Student: The target is a polymerase nucleotidyl transferase domain-containing protein from Bacillota.

Target sequence: MVYTLEEISRRVRPVAEKYKLKAVYVFGSYARGEANEDSDIDLLIDDTNSGLRGLAYGGLCYDLEEALEKEISFLTVDSLEGPCRRKSDVYFRENVSRERRKIYAVA

Starting minibinder: SSPDERLRLLLQILVDQAAAAGLVSYETAARIADEVFRRHAGRYASGEMDDYQIIWVAYRLMKKAARQ

The predicted pose of the binder on its target:
Amino acid sequence: MVYTLEEISRRVRPVAEKYKLKAVYVFGSYARGEANEDSDIDLLIDDTNSGLRGLAYGGLCYDLEEALEKEISFLTVDSLEGPCRRKSDVYFRENVSRERRKIYAVA
Amino acid sequence: SSPDERLRLLLQILVDQAAAAGLVSYETAARIADEVFRRHAGRYASGEMDDYQIIWVAYRLMKKAARQ
């Protein structure tokens, strides 16, 4: 099954509220409209001021995979702000920034 | 500190959190942490796995153990 971004947003919302996420974005194949039935859902999480630490990220990932009924991968916005060691890291960050689609934000 | 020391610190934090939350006993969490270290320390030291991937693997094993 290939979700629309609207369906991803609907399923993510209760989890994002539970973990007090500031925003959630989709990037990768779903953001580009190129997803197939085997595609992971690539999520970018803004956890600013959420208080998430350590094991809580495991719970977040688990609850997101339960809500979406698909495998996910996720990055945090803070992880994109770390040092770049290779030119490919810079290119990757530029691609994520260009293609990301916001699917949740706190009011 | 070395990659092994960073991984040990991370895993000890997860053990303490899992026990405090009542997810599994401290003994079970510690056993799982040792398993994760043995299986993944090389990939963590090389950068092939980051902190989030370690957390995810540990959480899944602890959750599975909690069902038993």

Tutor: Every structure and outcome here is a computed prediction, with no lab measurement behind it.

Student: The start is our first reference. Binder Q17, in helix 1, rests against target L55 and hydrogen-bonds to its backbone. Is Q17W tolerated without loss of affinity?

Tutor: No, predicted affinity falls, and the binder's placement becomes uncertain. The bulky ring probably cannot reproduce glutamine's hydrogen bond.

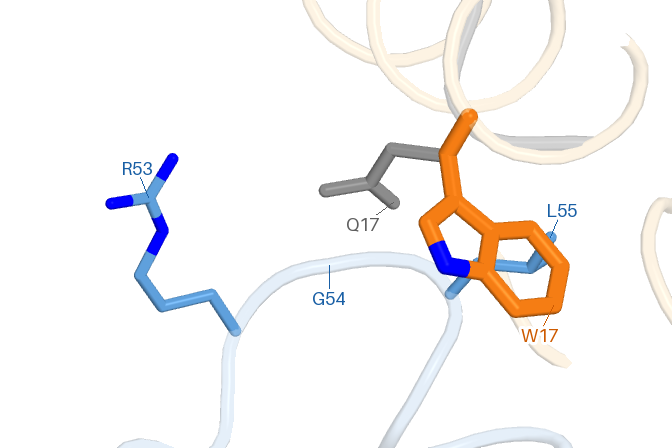
Q17W overlaid on the reference pose near target R53, G54 and L55, with the old side chain gray, the new one orange and target residues blue. In every panel, a dashed line is a polar contact in that particular model; the text goes by what most predictions agree on, which may be fewer bonds.

Student: Binder Y59, in helix 3, lies against target L55, G58, G59 and Y62. What happens to binding with Y59M?

Tutor: Predicted binding decreases, with no reliable docking. Glycines leave a flat patch on the target helix, which likely suits a ring better than a flexible chain.

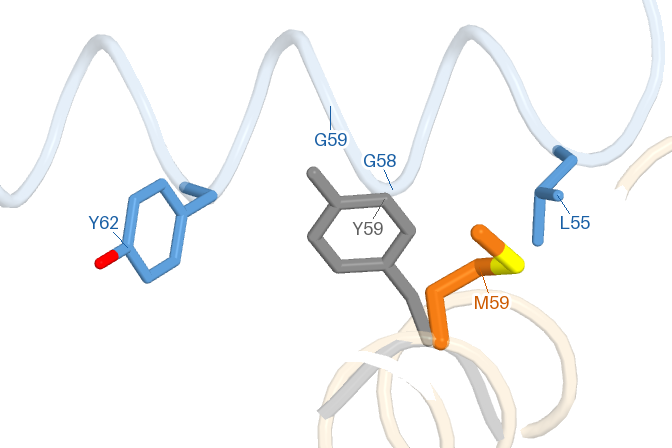
Y59M overlaid on the reference pose, with target L55, G58, G59 and Y62.

Student: If Q17M replaces the glutamine bonded to target L55, does the binder hold on differently?

Tutor: Yes, it is predicted to lose hold, and its position is unclear. Methionine is about glutamine's size but lacks the amide, suggesting that the hydrogen bond matters.

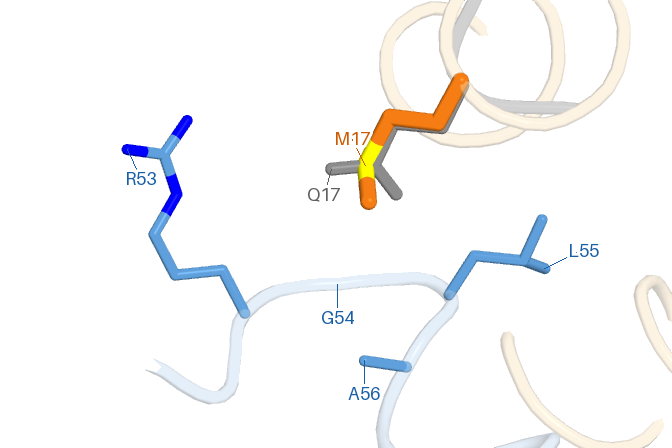
Q17M overlaid on the reference pose, with target R53 through A56.

Student: Is the pair Q17E and Y59E tolerated, changing both the bond to target L55 and the ring over the target glycines?

Tutor: No, modelled affinity drops, and no dependable arrangement emerges. Glutamate offers neither a hydrogen-bond donor nor a ring, so either edit could be responsible.

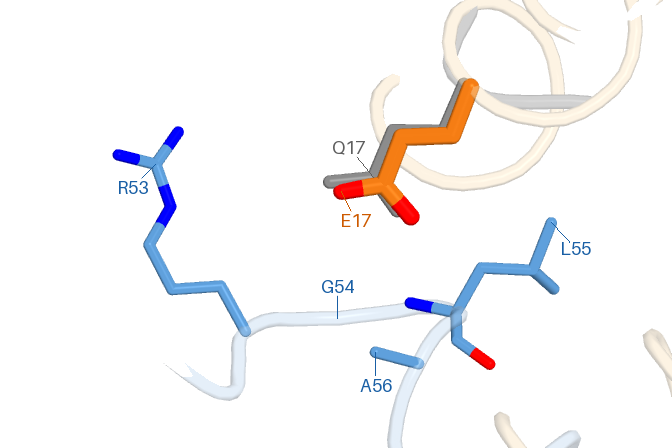
Q17E overlaid on the reference pose, with target R53 through A56.

Student: Binder L14, in helix 1, touches target G54 and L55. What does L14Q do to binding?

Tutor: Computed binding decreases, leaving the new contacts uncertain. A polar amide is probably a poor partner for the target's greasy leucine.

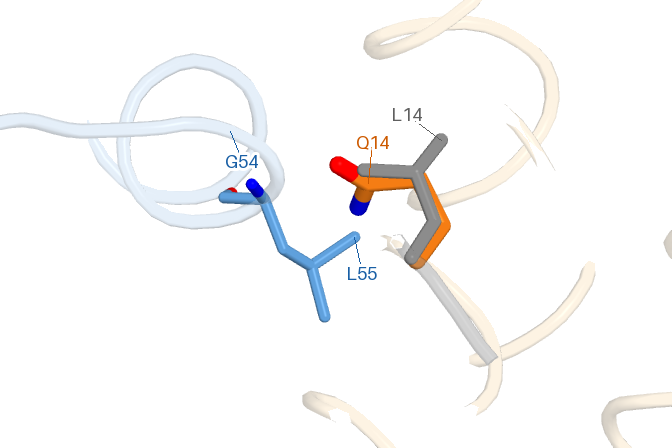
L14Q overlaid on the reference pose, with target G54 and L55.

Student: Does the hold change if Y59L replaces the ring covering target L55, G58, G59 and Y62?

Tutor: Yes, the predicted hold weakens, and the binder cannot be placed reliably. With methionine also falling short, hydrophobicity alone seems insufficient here.

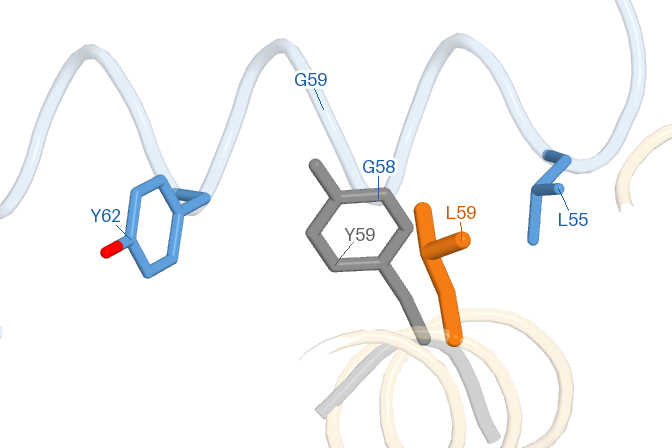
Y59L overlaid on the reference pose, with target L55, G58, G59 and Y62.

Student: Binder A21 has no consistent target contact, while binder Y52 meets target Y57 and T76. Are A21I and Y52L tolerated together?

Tutor: Yes, and predicted affinity even improves, so this variant becomes the reference. I21 grazes target L55 from helix 1, and L52 sits against target Y57 and F74 from helix 3. Both may improve the hydrophobic fit, but their shares cannot be separated.

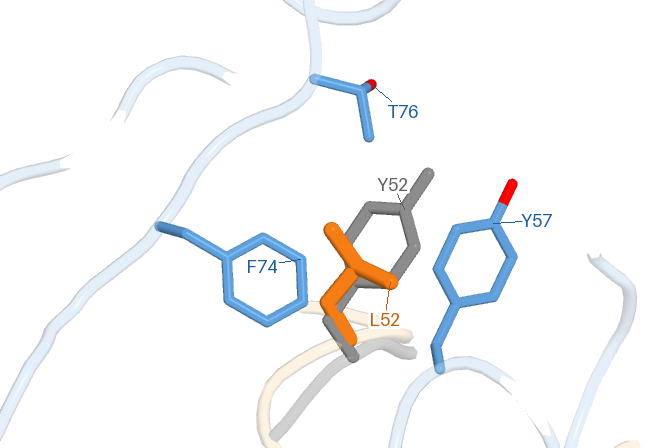
Y52L with target Y57, F74 and T76.

Student: Binder L23, in a loop, just brushes target L55. What happens with L23V?

Tutor: Binding is predicted to decrease, and the docking becomes doubtful. So faint a contact hardly explains that; perhaps valine's branching near the backbone disturbs the loop.

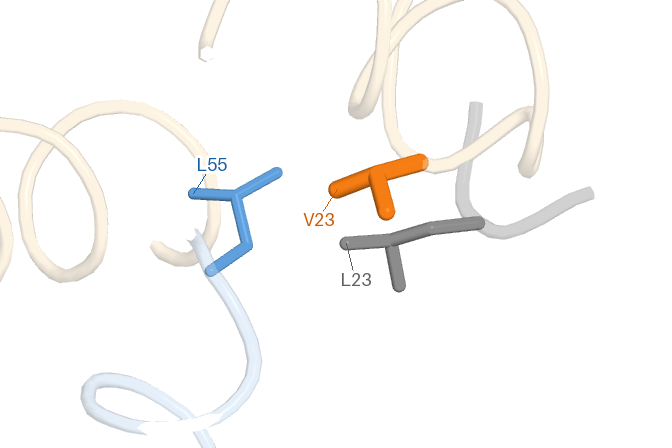
L23V with target L55.

Student: In the reference, binder W56 in helix 3 leans on target C61. Does the W56R variant hold on differently?

Tutor: Yes, it is predicted to hold far better, and it becomes the reference. R56 keeps the contact with target C61, forms a salt bridge with target E65 and hydrogen-bonds to the backbone of target I72. Its long stem apparently preserves packing while its charged tip reaches polar partners on both helix and strand.

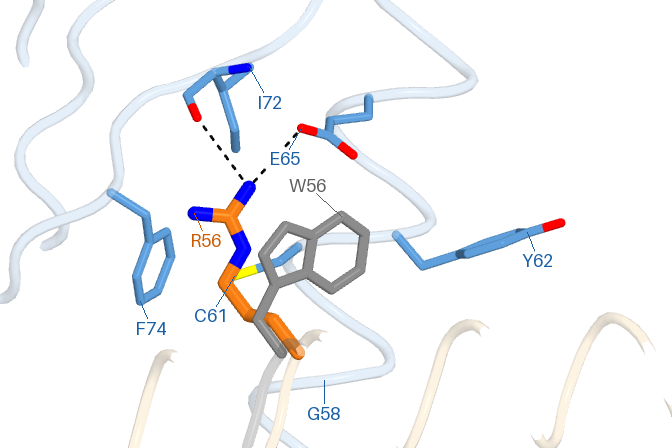
W56R with target residues including C61, E65 and I72.

Student: Binder I55, in helix 3, nestles against target G54 and L55. Is I55H tolerated?

Tutor: No, predicted affinity falls sharply, with no trustworthy placement. A rigid, polar ring probably fits badly in this close, nonpolar spot.

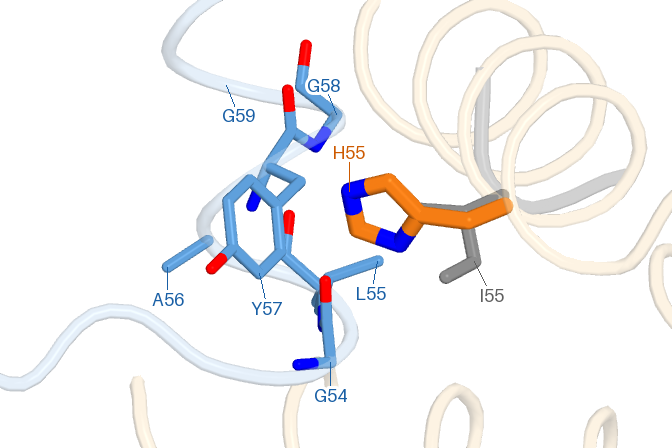
I55H overlaid on the reference pose, with target G54 through G59.

Student: Binder A18 lightly touches target L55, while binder R67 hydrogen-bonds to target Y62 and forms a salt bridge with target E66. What happens with A18T plus R67K?

Tutor: Predicted binding decreases greatly. T18 still skims target L55, and K67 keeps the hydrogen bond but not the salt bridge. Binder I55 also loses its contact with target L55. Threonine might shift the helix packing, but neither edit is isolated.

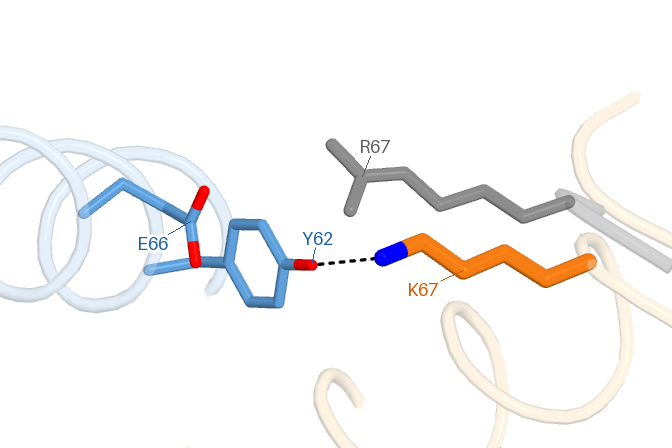
R67K with target Y62 and E66.

Student: Does Y59E alone change the hold, removing the ring from target L55, G58, G59 and Y62?

Tutor: Yes, the modelled hold is far weaker, and the bound arrangement is unclear. Glutamate likely sacrifices broad packing and puts a charge where little can compensate for it.

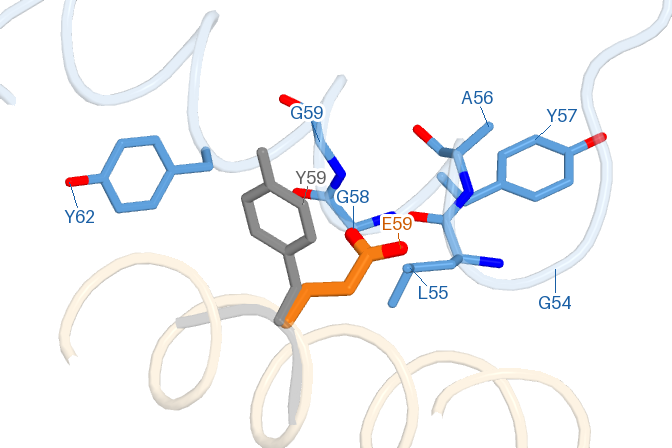
Y59E overlaid on the reference pose, with target G54 through G59 and Y62.

Student: Is I55S tolerated, where the binder's isoleucine meets target G54 and L55?

Tutor: No, computed affinity declines. Serine makes only glancing contact with target G54, L55 and G58, and is probably too small and polar to fill the space.

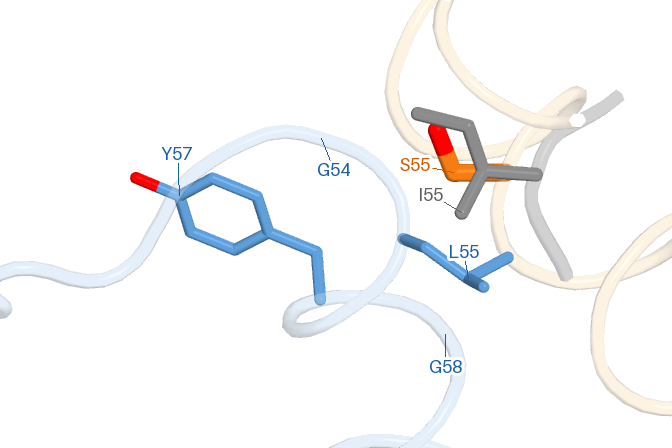
I55S with target G54, L55, Y57 and G58.

Student: Binder L52 contacts target Y57 and F74, and binder R67 pairs with target Y62 and E66. What happens with L52P plus R67W?

Tutor: Expected binding drops steeply, and the new contacts cannot be trusted. Proline may distort helix 3 and tryptophan may crowd its far end, but the blame cannot be assigned.

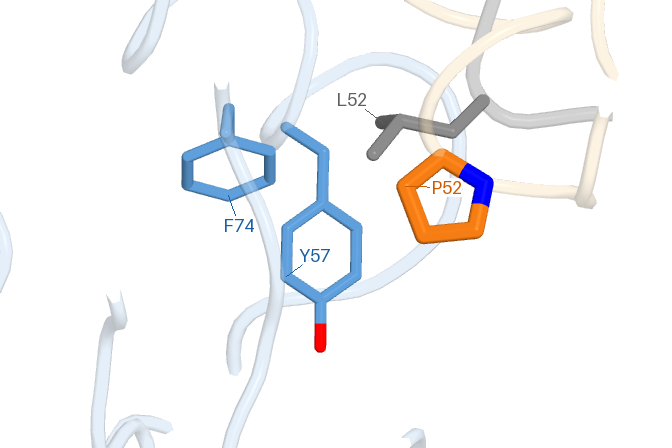
L52P with target Y57 and F74.

Student: R67D reverses the charge of that arginine bonded to target Y62 and E66. Does the binder hold on differently?

Tutor: Yes, it holds better in the prediction, making this the reference. D67 loses both bonds and only brushes target Y62, so the contacts do not explain the gain. The salt bridge appears dispensable.

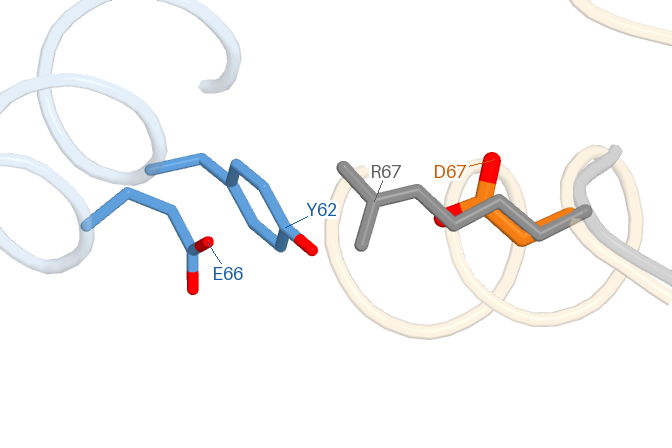
R67D with target Y62 and E66.

Student: Binder R56 engages target C61, E65 and the I72 backbone. Is R56Q tolerated?

Tutor: No, predicted affinity goes down. Glutamine lies against target C61 and F74 but makes neither the salt bridge nor the backbone bond, which suggests that arginine's charge and reach matter.

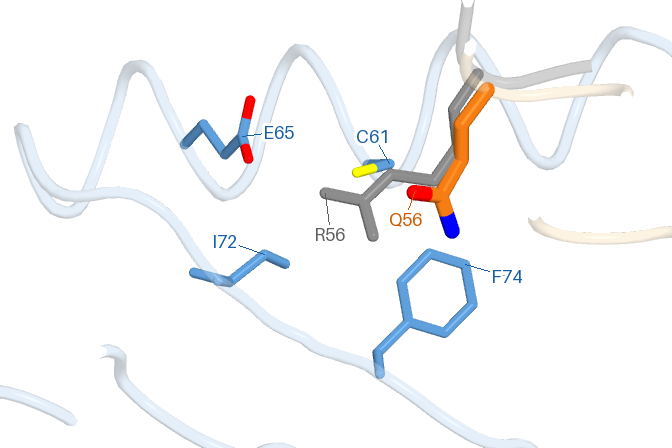
R56Q with target C61, E65, I72 and F74.

Student: What happens if L52K replaces the leucine against target Y57 and F74?

Tutor: Modelled binding decreases greatly. Lysine leaves both rings and merely grazes target T76, probably because its charged tip prefers water to this hydrophobic patch.

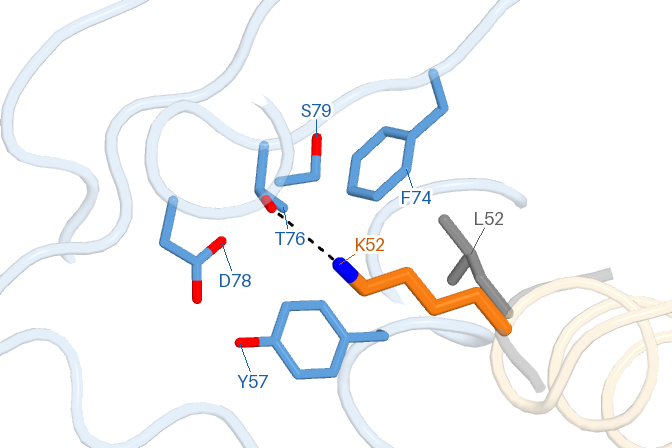
L52K with target residues including Y57, F74 and T76.

Student: Binder Q53, in helix 3, has no lasting target contact. Does Q53D alter the hold?

Tutor: Not really; the predicted hold is about the same, and the reference keeps Q53. Aspartate does not engage the target either, which likely explains the indifference.

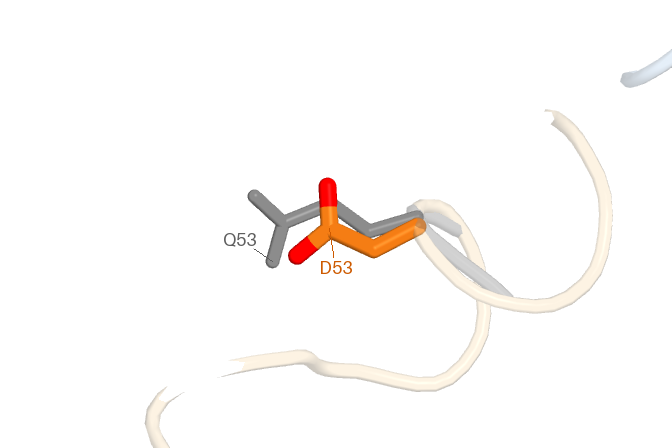
Q53D, with no target residue near enough to draw.

Student: Binder I55 now touches target G54, L55 and Y57. Is I55L tolerated?

Tutor: No, predicted affinity falls a long way. The new leucine still meets target G54 and Y57 but loses target L55. Since the two side chains are isomers, the position of the branch probably matters.

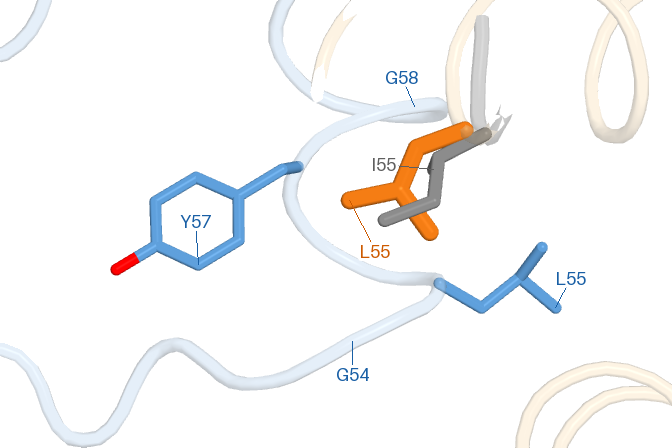
Binder I55L with target G54, L55, Y57 and G58.

Student: Which variant is best overall?

Tutor: The one carrying A21I, Y52L, W56R and R67D. It is predicted to bind far better than the start, with a confidently modelled interface.

Its sequence: SSPDERLRLLLQILVDQAAAIGLVSYETAARIADEVFRRHAGRYASGEMDDLQIIRVAYRLMKKAADQ

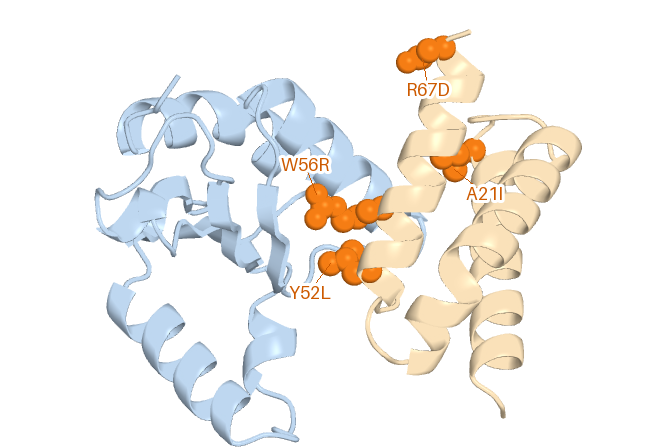
The final complex, with the target pale blue, the binder pale orange and side chains that differ from the start as orange spheres.

Student: So what does this target want from a binder?

Tutor: The predictions favor a close fit around target G54 and L55: hydrophobic leucine at binder position 14, glutamine at 17 for the backbone hydrogen bond, and isoleucine at 55. They favor tyrosine at binder position 59 over the target glycines, and arginine at 56 to reach target E65 and the I72 backbone. Leucine at binder position 52 seems to suit target Y57 and F74, though its gain comes paired with A21I. In the final model, binder R60 also forms a salt bridge with target E65, and binder K63 rests on target Y62, but no variant tests them.

On the binder, the predictions disfavor losing the ring at 59 or the amide at 17, putting polar side chains at 14 or 55, and placing lysine at 52. Even the conservative I55L and L23V are costly. Position 53 accepts aspartate, and at 67 aspartate is favored over arginine despite the lost salt bridge.